Exploring a minibinder for a DUF1878 family protein

The binder covers a patch of helices and loops on a DUF1878 family protein from Bacillaceae, a surface that mixes nonpolar, polar and charged side chains. It has 64 residues and faces this patch with two helices. Nothing here is measured in a lab: structures and outcomes alike are computed.

Target sequence: MSELNNLTLFQLQLLTKIIDINKYPFTKLVIEHQLTQEEYNELFSTLEQLNGEYQEQIEEGLLDYSSHLVRFVGSLSDKLEPTETVYALHQEGFYPDLLSEFIKIIKKDGL

Starting binder: SKEERLIRIMKRFRFLLKLIERRFKLVEDSDLDDEKKEYYREIAIELLEDVEAWFKKQKKKVLN

Folding the sequences together gives this model.
């Protein structure tokens, strides 16, 4: 049991030496903060739902998308900082239009 | 530690409250008619209630 875990950890350490993790800032947060697969899946499930709603609502001209950001931050694992996570997701290329709206709110409100 | 988790939850709560405060201000400052303003106010109130319940749940999980 512990020997298998040690081999897996060694293999992961080797992979991190050959991968430029800075190209994957959200994946880096997941690894560094030990986000579980369940927390990871829940995060993307929430973003998928919010993005679908955003796409339907973009033509209606909402005041802003603060309610979507509230729902995202409220569902986010407490292991991750909200502002850092939004920037990392956007930098890695996830849901670019939705996360651009989140960044606008964060910058405007000083978050 | 329990204290560190509680501080993180409090920071998250403050973040969420600031967002909700901004929604109320945006509604009041908008050009929307009274019916639409009331609609968005009611949504913001529901979000505030959800955030309050969320905070109580997080606090209970940390203290237990």

Each candidate makes its swaps in the parent sequence, meaning the best design so far, and is compared with it. Residues belong to the binder unless marked as the target's.

1. What do p.Phe15Asn and p.Leu19Val do in the first helix? Result: They are predicted to weaken binding. In the parent sequence, Phe15 rests on target Val73, Pro82 and Leu111, and Leu19 on target Leu69, Val70 and Leu111. The candidate has no reliable placement, perhaps because smaller side chains cover this nonpolar patch poorly.

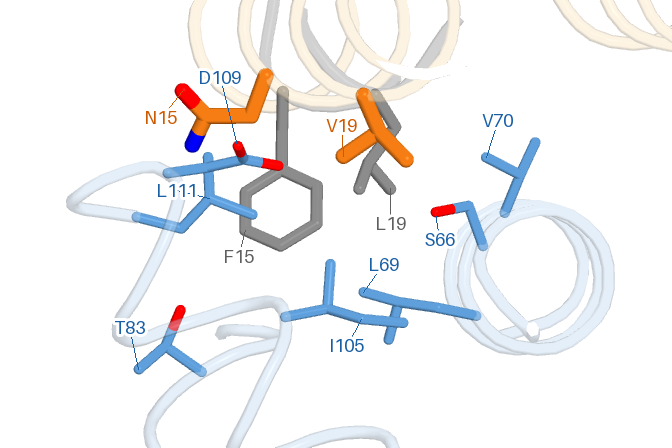
Swaps p.Phe15Asn and p.Leu19Val near target Leu69, Val70 and Leu111, with old side chains gray, new ones orange and target residues blue. Here and below, any dashes link polar atoms that lie close in one sampled model; the description keeps to bonds found in a majority of the models.

2. How does p.Phe15Asn fare alongside p.Ile20Val? Result: The calculation strongly disfavors the pair. Ile20 has no lasting contact with the target, so suspicion falls on replacing the Phe15 ring with a small polar amide. The binder's position becomes uncertain, and an effect of Val20 on the fold cannot be excluded.

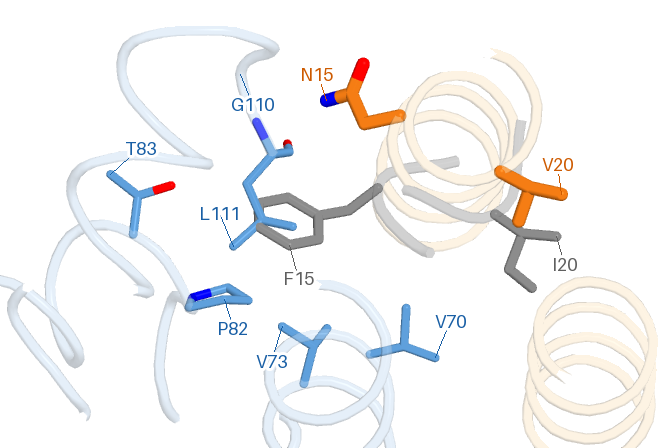
Swaps p.Phe15Asn and p.Ile20Val, with target Val73, Pro82 and Leu111.

3. What follows from p.Arg22Ser and p.Arg23Lys? Result: They are predicted to be harmless, and the parent sequence stays. Ser22 trades a salt bridge with target Asp109 for a hydrogen bond, and removes a positive charge near target Lys108. Where Arg23 leans on target Ser66, Lys23 hydrogen-bonds to it and pairs with target Asp64. Gains and losses may cancel.

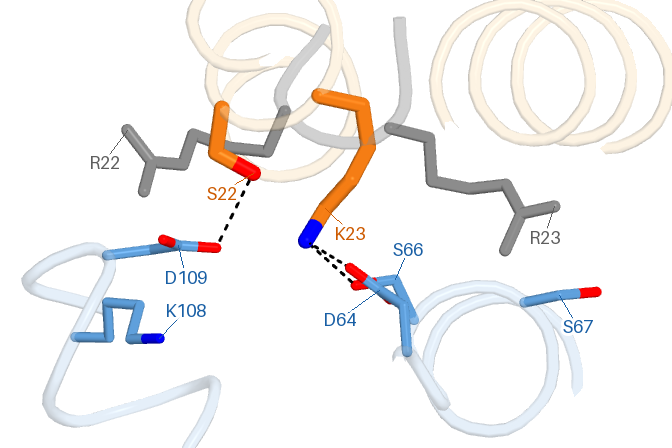
Swaps p.Arg22Ser and p.Arg23Lys, with target Asp64, Ser66, Lys108 and Asp109.

4. What about p.Phe15Thr with p.Arg22Ser? Result: This candidate is predicted to bind more weakly. It yields no trustworthy arrangement to inspect. Since Ser22 is tolerated in candidate 3, the likelier cause is threonine, too short to replace the ring against target Val73, Pro82 and Leu111.

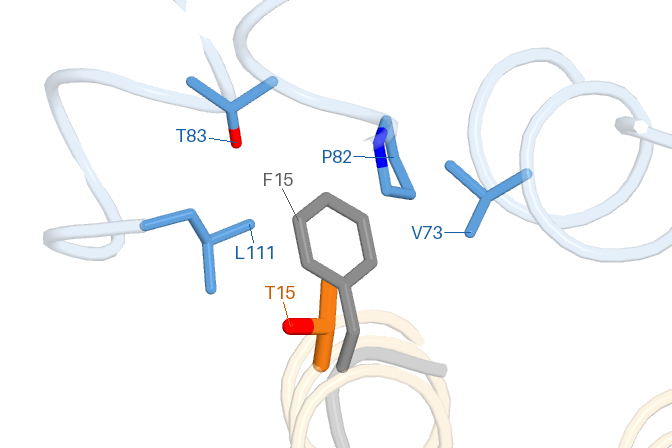
Swap p.Phe15Thr, with target Val73, Pro82 and Leu111.

5. How does the binder respond to p.Arg8Tyr and p.Leu32Tyr? Result: The swaps are predicted to be harmful. Arg8 hydrogen-bonds to the backbone of target Asp78, while Leu32, in a loop, has no consistent target contact. Losing that bond or the charge may matter, but the modelled complex is too uncertain to say.

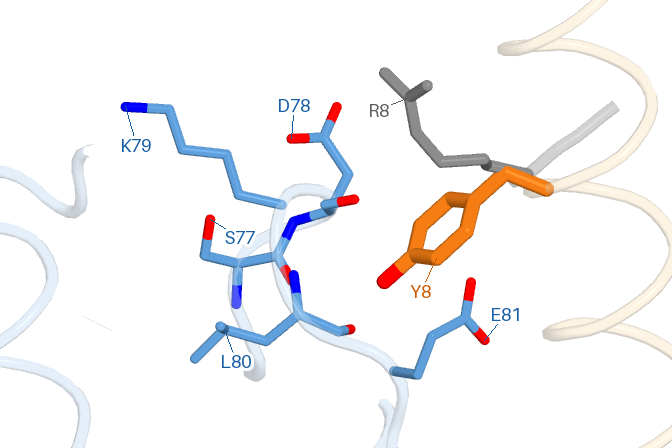
Swap p.Arg8Tyr, with target Ser77, Asp78 and Glu81.

6. What comes of p.Leu16Met and p.Lys18Arg? Result: They are predicted to strengthen binding, and both enter the parent sequence. Met16 keeps leucine's contacts with target Val70 and Val73 and also reaches target Gly74. Arg18, like lysine, bonds to the backbone of target Asp109 and lies against target Leu111. Flexible methionine may fit more snugly, though neither swap is tested alone.

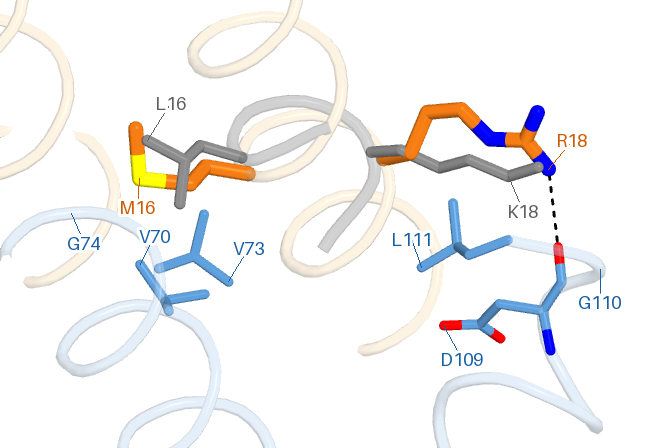
Swaps p.Leu16Met and p.Lys18Arg, with target Val70, Val73, Gly74, Asp109 and Leu111.

7. What is the effect of p.Leu19Phe and p.Tyr39Trp? Result: Predicted binding is much weaker. The candidate finds no convincing position on the target. Tyr39, in the second helix, has no regular target contact to lose, so a plausible explanation is that a rigid ring crowds leucine's space between target Leu69, Val70 and Leu111.

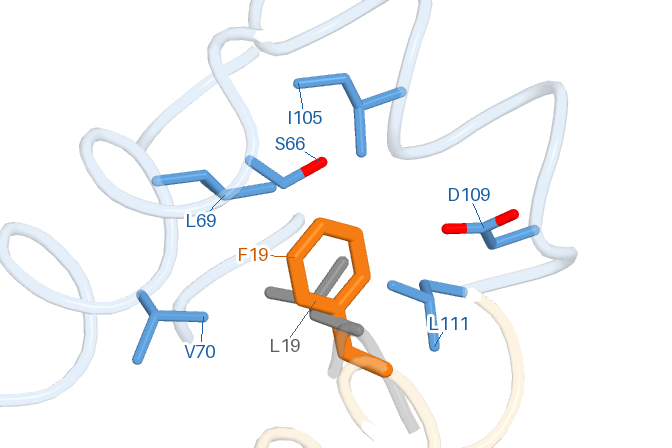
Swap p.Leu19Phe, with target Leu69, Val70 and Leu111.

8. Where do p.Arg23Asn and p.Leu32Lys lead? Result: The calculation disfavors them. Asn23 hydrogen-bonds to target Ser66 but gives up arginine's salt bridge with target Asp64, which Arg22 takes over. Lys32 loses a faint touch on target Leu63, and Met16 slips off target Gly74. Position 23 may need a long, positive side chain, which both arginine and lysine supply.

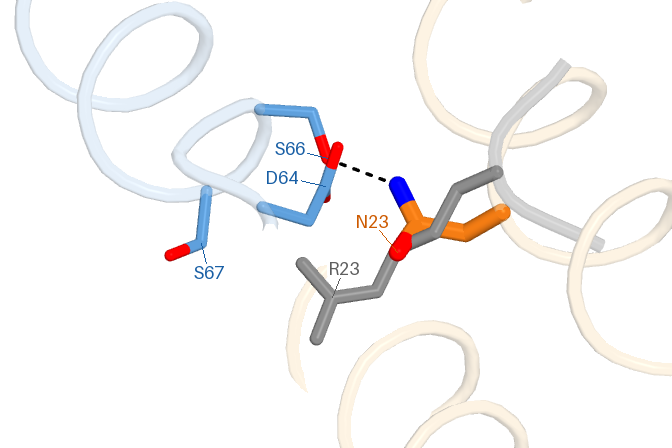
Swap p.Arg23Asn, with target Asp64 and Ser66.

9. What happens with p.Arg5Val and p.Leu19Gly? Result: They are predicted to be very harmful. Arg5 only grazes target Asp78 in the parent sequence, whereas Leu19 is well packed. Glycine removes that side chain and tends to destabilize helices, which may be why no dependable complex emerges.

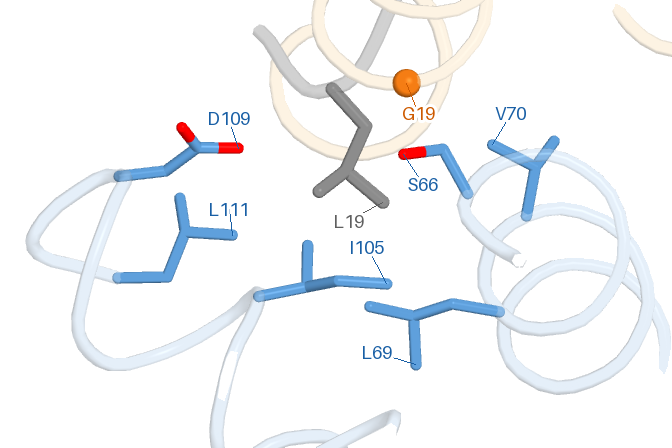
Swap p.Leu19Gly, with target Leu69, Val70 and Leu111.

10. How do p.Arg8Gln and p.Arg12Tyr compare with the parent sequence? Result: They are predicted to weaken binding greatly. Arg8 now merely brushes the target, but Arg12 hydrogen-bonds to the backbone of target Val73, Leu76, Ser77 and Leu80. Tyrosine cannot reproduce arginine's fan of hydrogen-bond donors, a likely reason the binder's placement becomes doubtful.

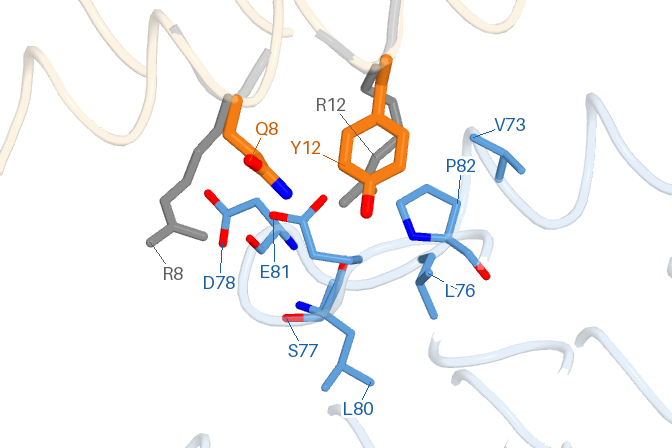
Swaps p.Arg8Gln and p.Arg12Tyr laid onto the parent's pose, with target Val73, Leu76, Ser77, Asp78 and Leu80.

11. What do p.Arg8Lys and p.Met16Glu bring? Result: The pair is heavily disfavored by the calculation. Lys8 preserves the charge at a marginal contact. Glu16 puts a negative charge where methionine meets target Val70, Val73 and Gly74. No credible pose is available, but burying a carboxylate there is probably costly.

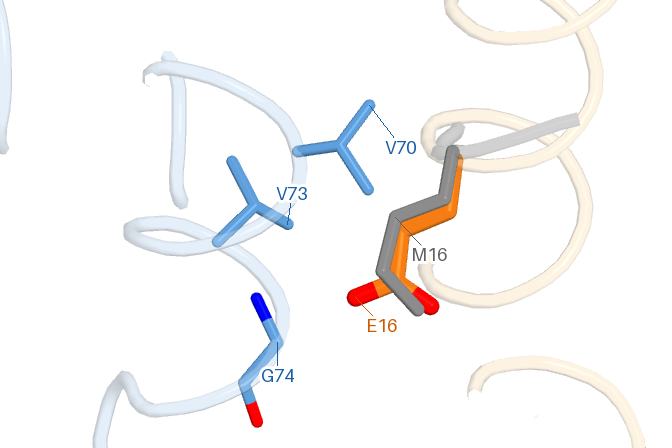
Swap p.Met16Glu, with target Val70, Val73 and Gly74.

12. Do p.Arg22Phe and p.Leu32Pro make a difference? Result: Predicted binding is essentially unchanged, so neither is kept. Phe22 lies against target Lys108 and Asp109, while Arg23 takes over the salt bridge to the latter. Pro32 stays clear of the target. Position 22 seems permissive, perhaps because its neighbor can supply the charge.

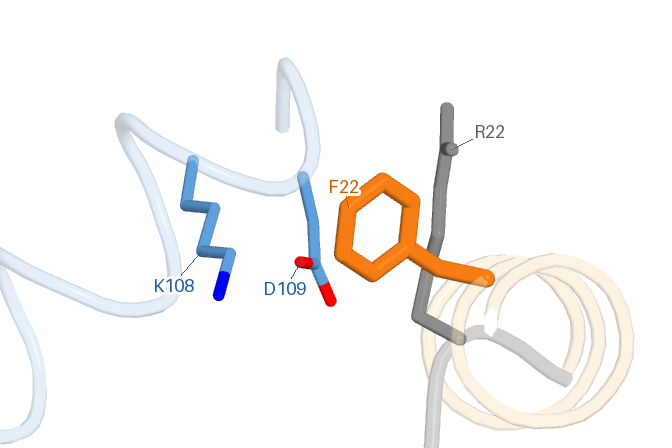
Swap p.Arg22Phe, with target Lys108 and Asp109.

13. What about p.Leu19Ile together with p.Arg22Gln? Result: This candidate is predicted to bind much more tightly and becomes the parent sequence. Ile19 retains target Leu69, Val70 and Leu111 and adds target Ser66. Gln22 still touches target Asp109, whose salt bridge passes to Arg23. Isoleucine may offer the right bulk in a better shape, but the credit cannot be divided.

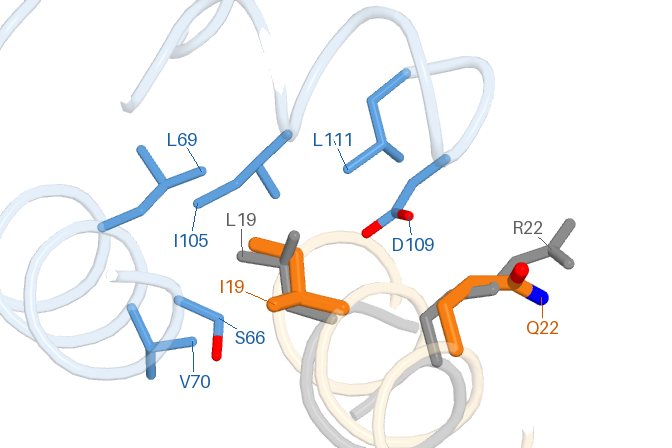
Swaps p.Leu19Ile and p.Arg22Gln, with target Ser66, Leu69, Val70, Asp109 and Leu111.

14. How do p.Met16Val and p.Leu26Met fare? Result: They are predicted to weaken binding sharply. Val16 still meets target Val70 and Val73. Position 26 shifts from target Leu63 to target Lys108, and Tyr40 also loses target Leu63. Short, branched valine may fill its space less well, though the contacts do not fully explain so large a drop.

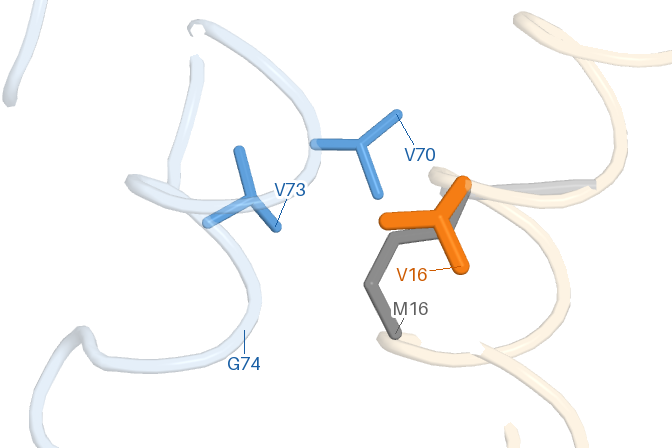
Swap p.Met16Val, with target Val70, Val73 and Gly74.

15. What follows from p.Arg18Ile and p.Leu47Phe? Result: The calculation strongly disfavors them. Ile18 keeps target Leu111 but loses target Asp109, including the backbone hydrogen bond that lysine and arginine both make. In the second helix, Phe47 meets target Ser67 and Val70 just as leucine does. The missing bond is a reasonable suspect, although the ring may also fit poorly.

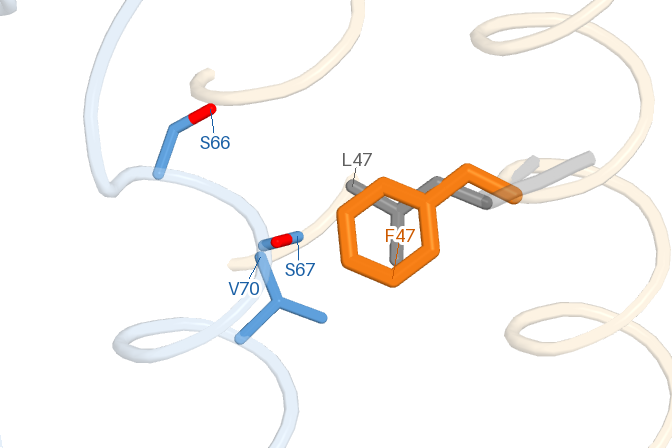
Swap p.Leu47Phe, with target Ser66, Ser67 and Val70.

16. What do p.Glu3Gln and p.Phe15Tyr do? Result: They are predicted to be helpful, and both are kept. Position 3 has no stable target contact either way. Tyr15 preserves the ring's packing on target Val73, Pro82 and Leu111 and adds a hydrogen bond to target Thr83. Its hydroxyl is the likelier source of the gain, though it is not tested separately.

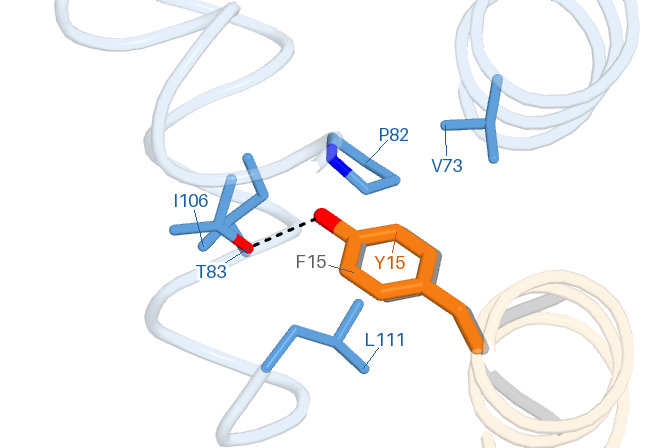
Swap p.Phe15Tyr, with target Val73, Pro82, Thr83 and Leu111.

Candidate 16 is the best design overall, with a confidently modelled interface and much tighter predicted binding than the start. It carries p.Glu3Gln, p.Phe15Tyr, p.Leu16Met, p.Lys18Arg, p.Leu19Ile and p.Arg22Gln.

Final binder: SKQERLIRIMKRFRYMLRIIEQRFKLVEDSDLDDEKKEYYREIAIELLEDVEAWFKKQKKKVLN

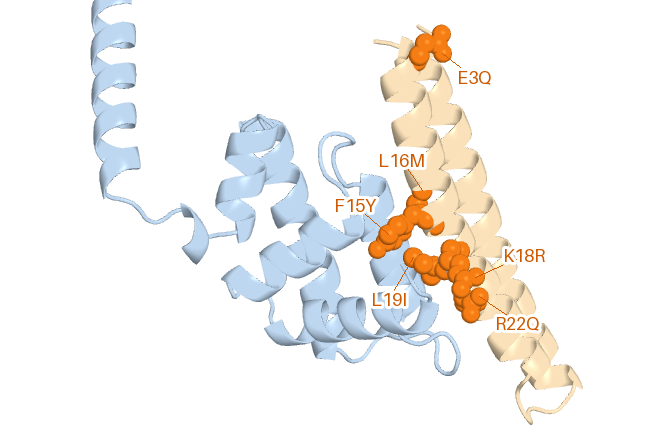
The final complex, with the target pale blue, the binder pale orange and side chains that differ from the start as orange spheres.

For this target, the predictions favor a nonpolar center on the binder's first helix: an aromatic ring at 15, preferably tyrosine, methionine at 16 and isoleucine at 19. Around it, they favor long, positive side chains, with Arg12 bonding to the target's backbone, Arg18 to the backbone of target Asp109, and Arg23 pairing with that residue's side chain. Position 22 tolerates variety. On the second helix, Leu47 rests on target Ser67 and Val70, and Trp54, never varied, on target Gly74.

Because the swaps come in pairs, the cautions are inferences. The calculations argue against small polar residues at 15, glutamate or valine at 16, glycine, valine or phenylalanine at 19, and giving up the long, positive side chains at 12, 18 and 23.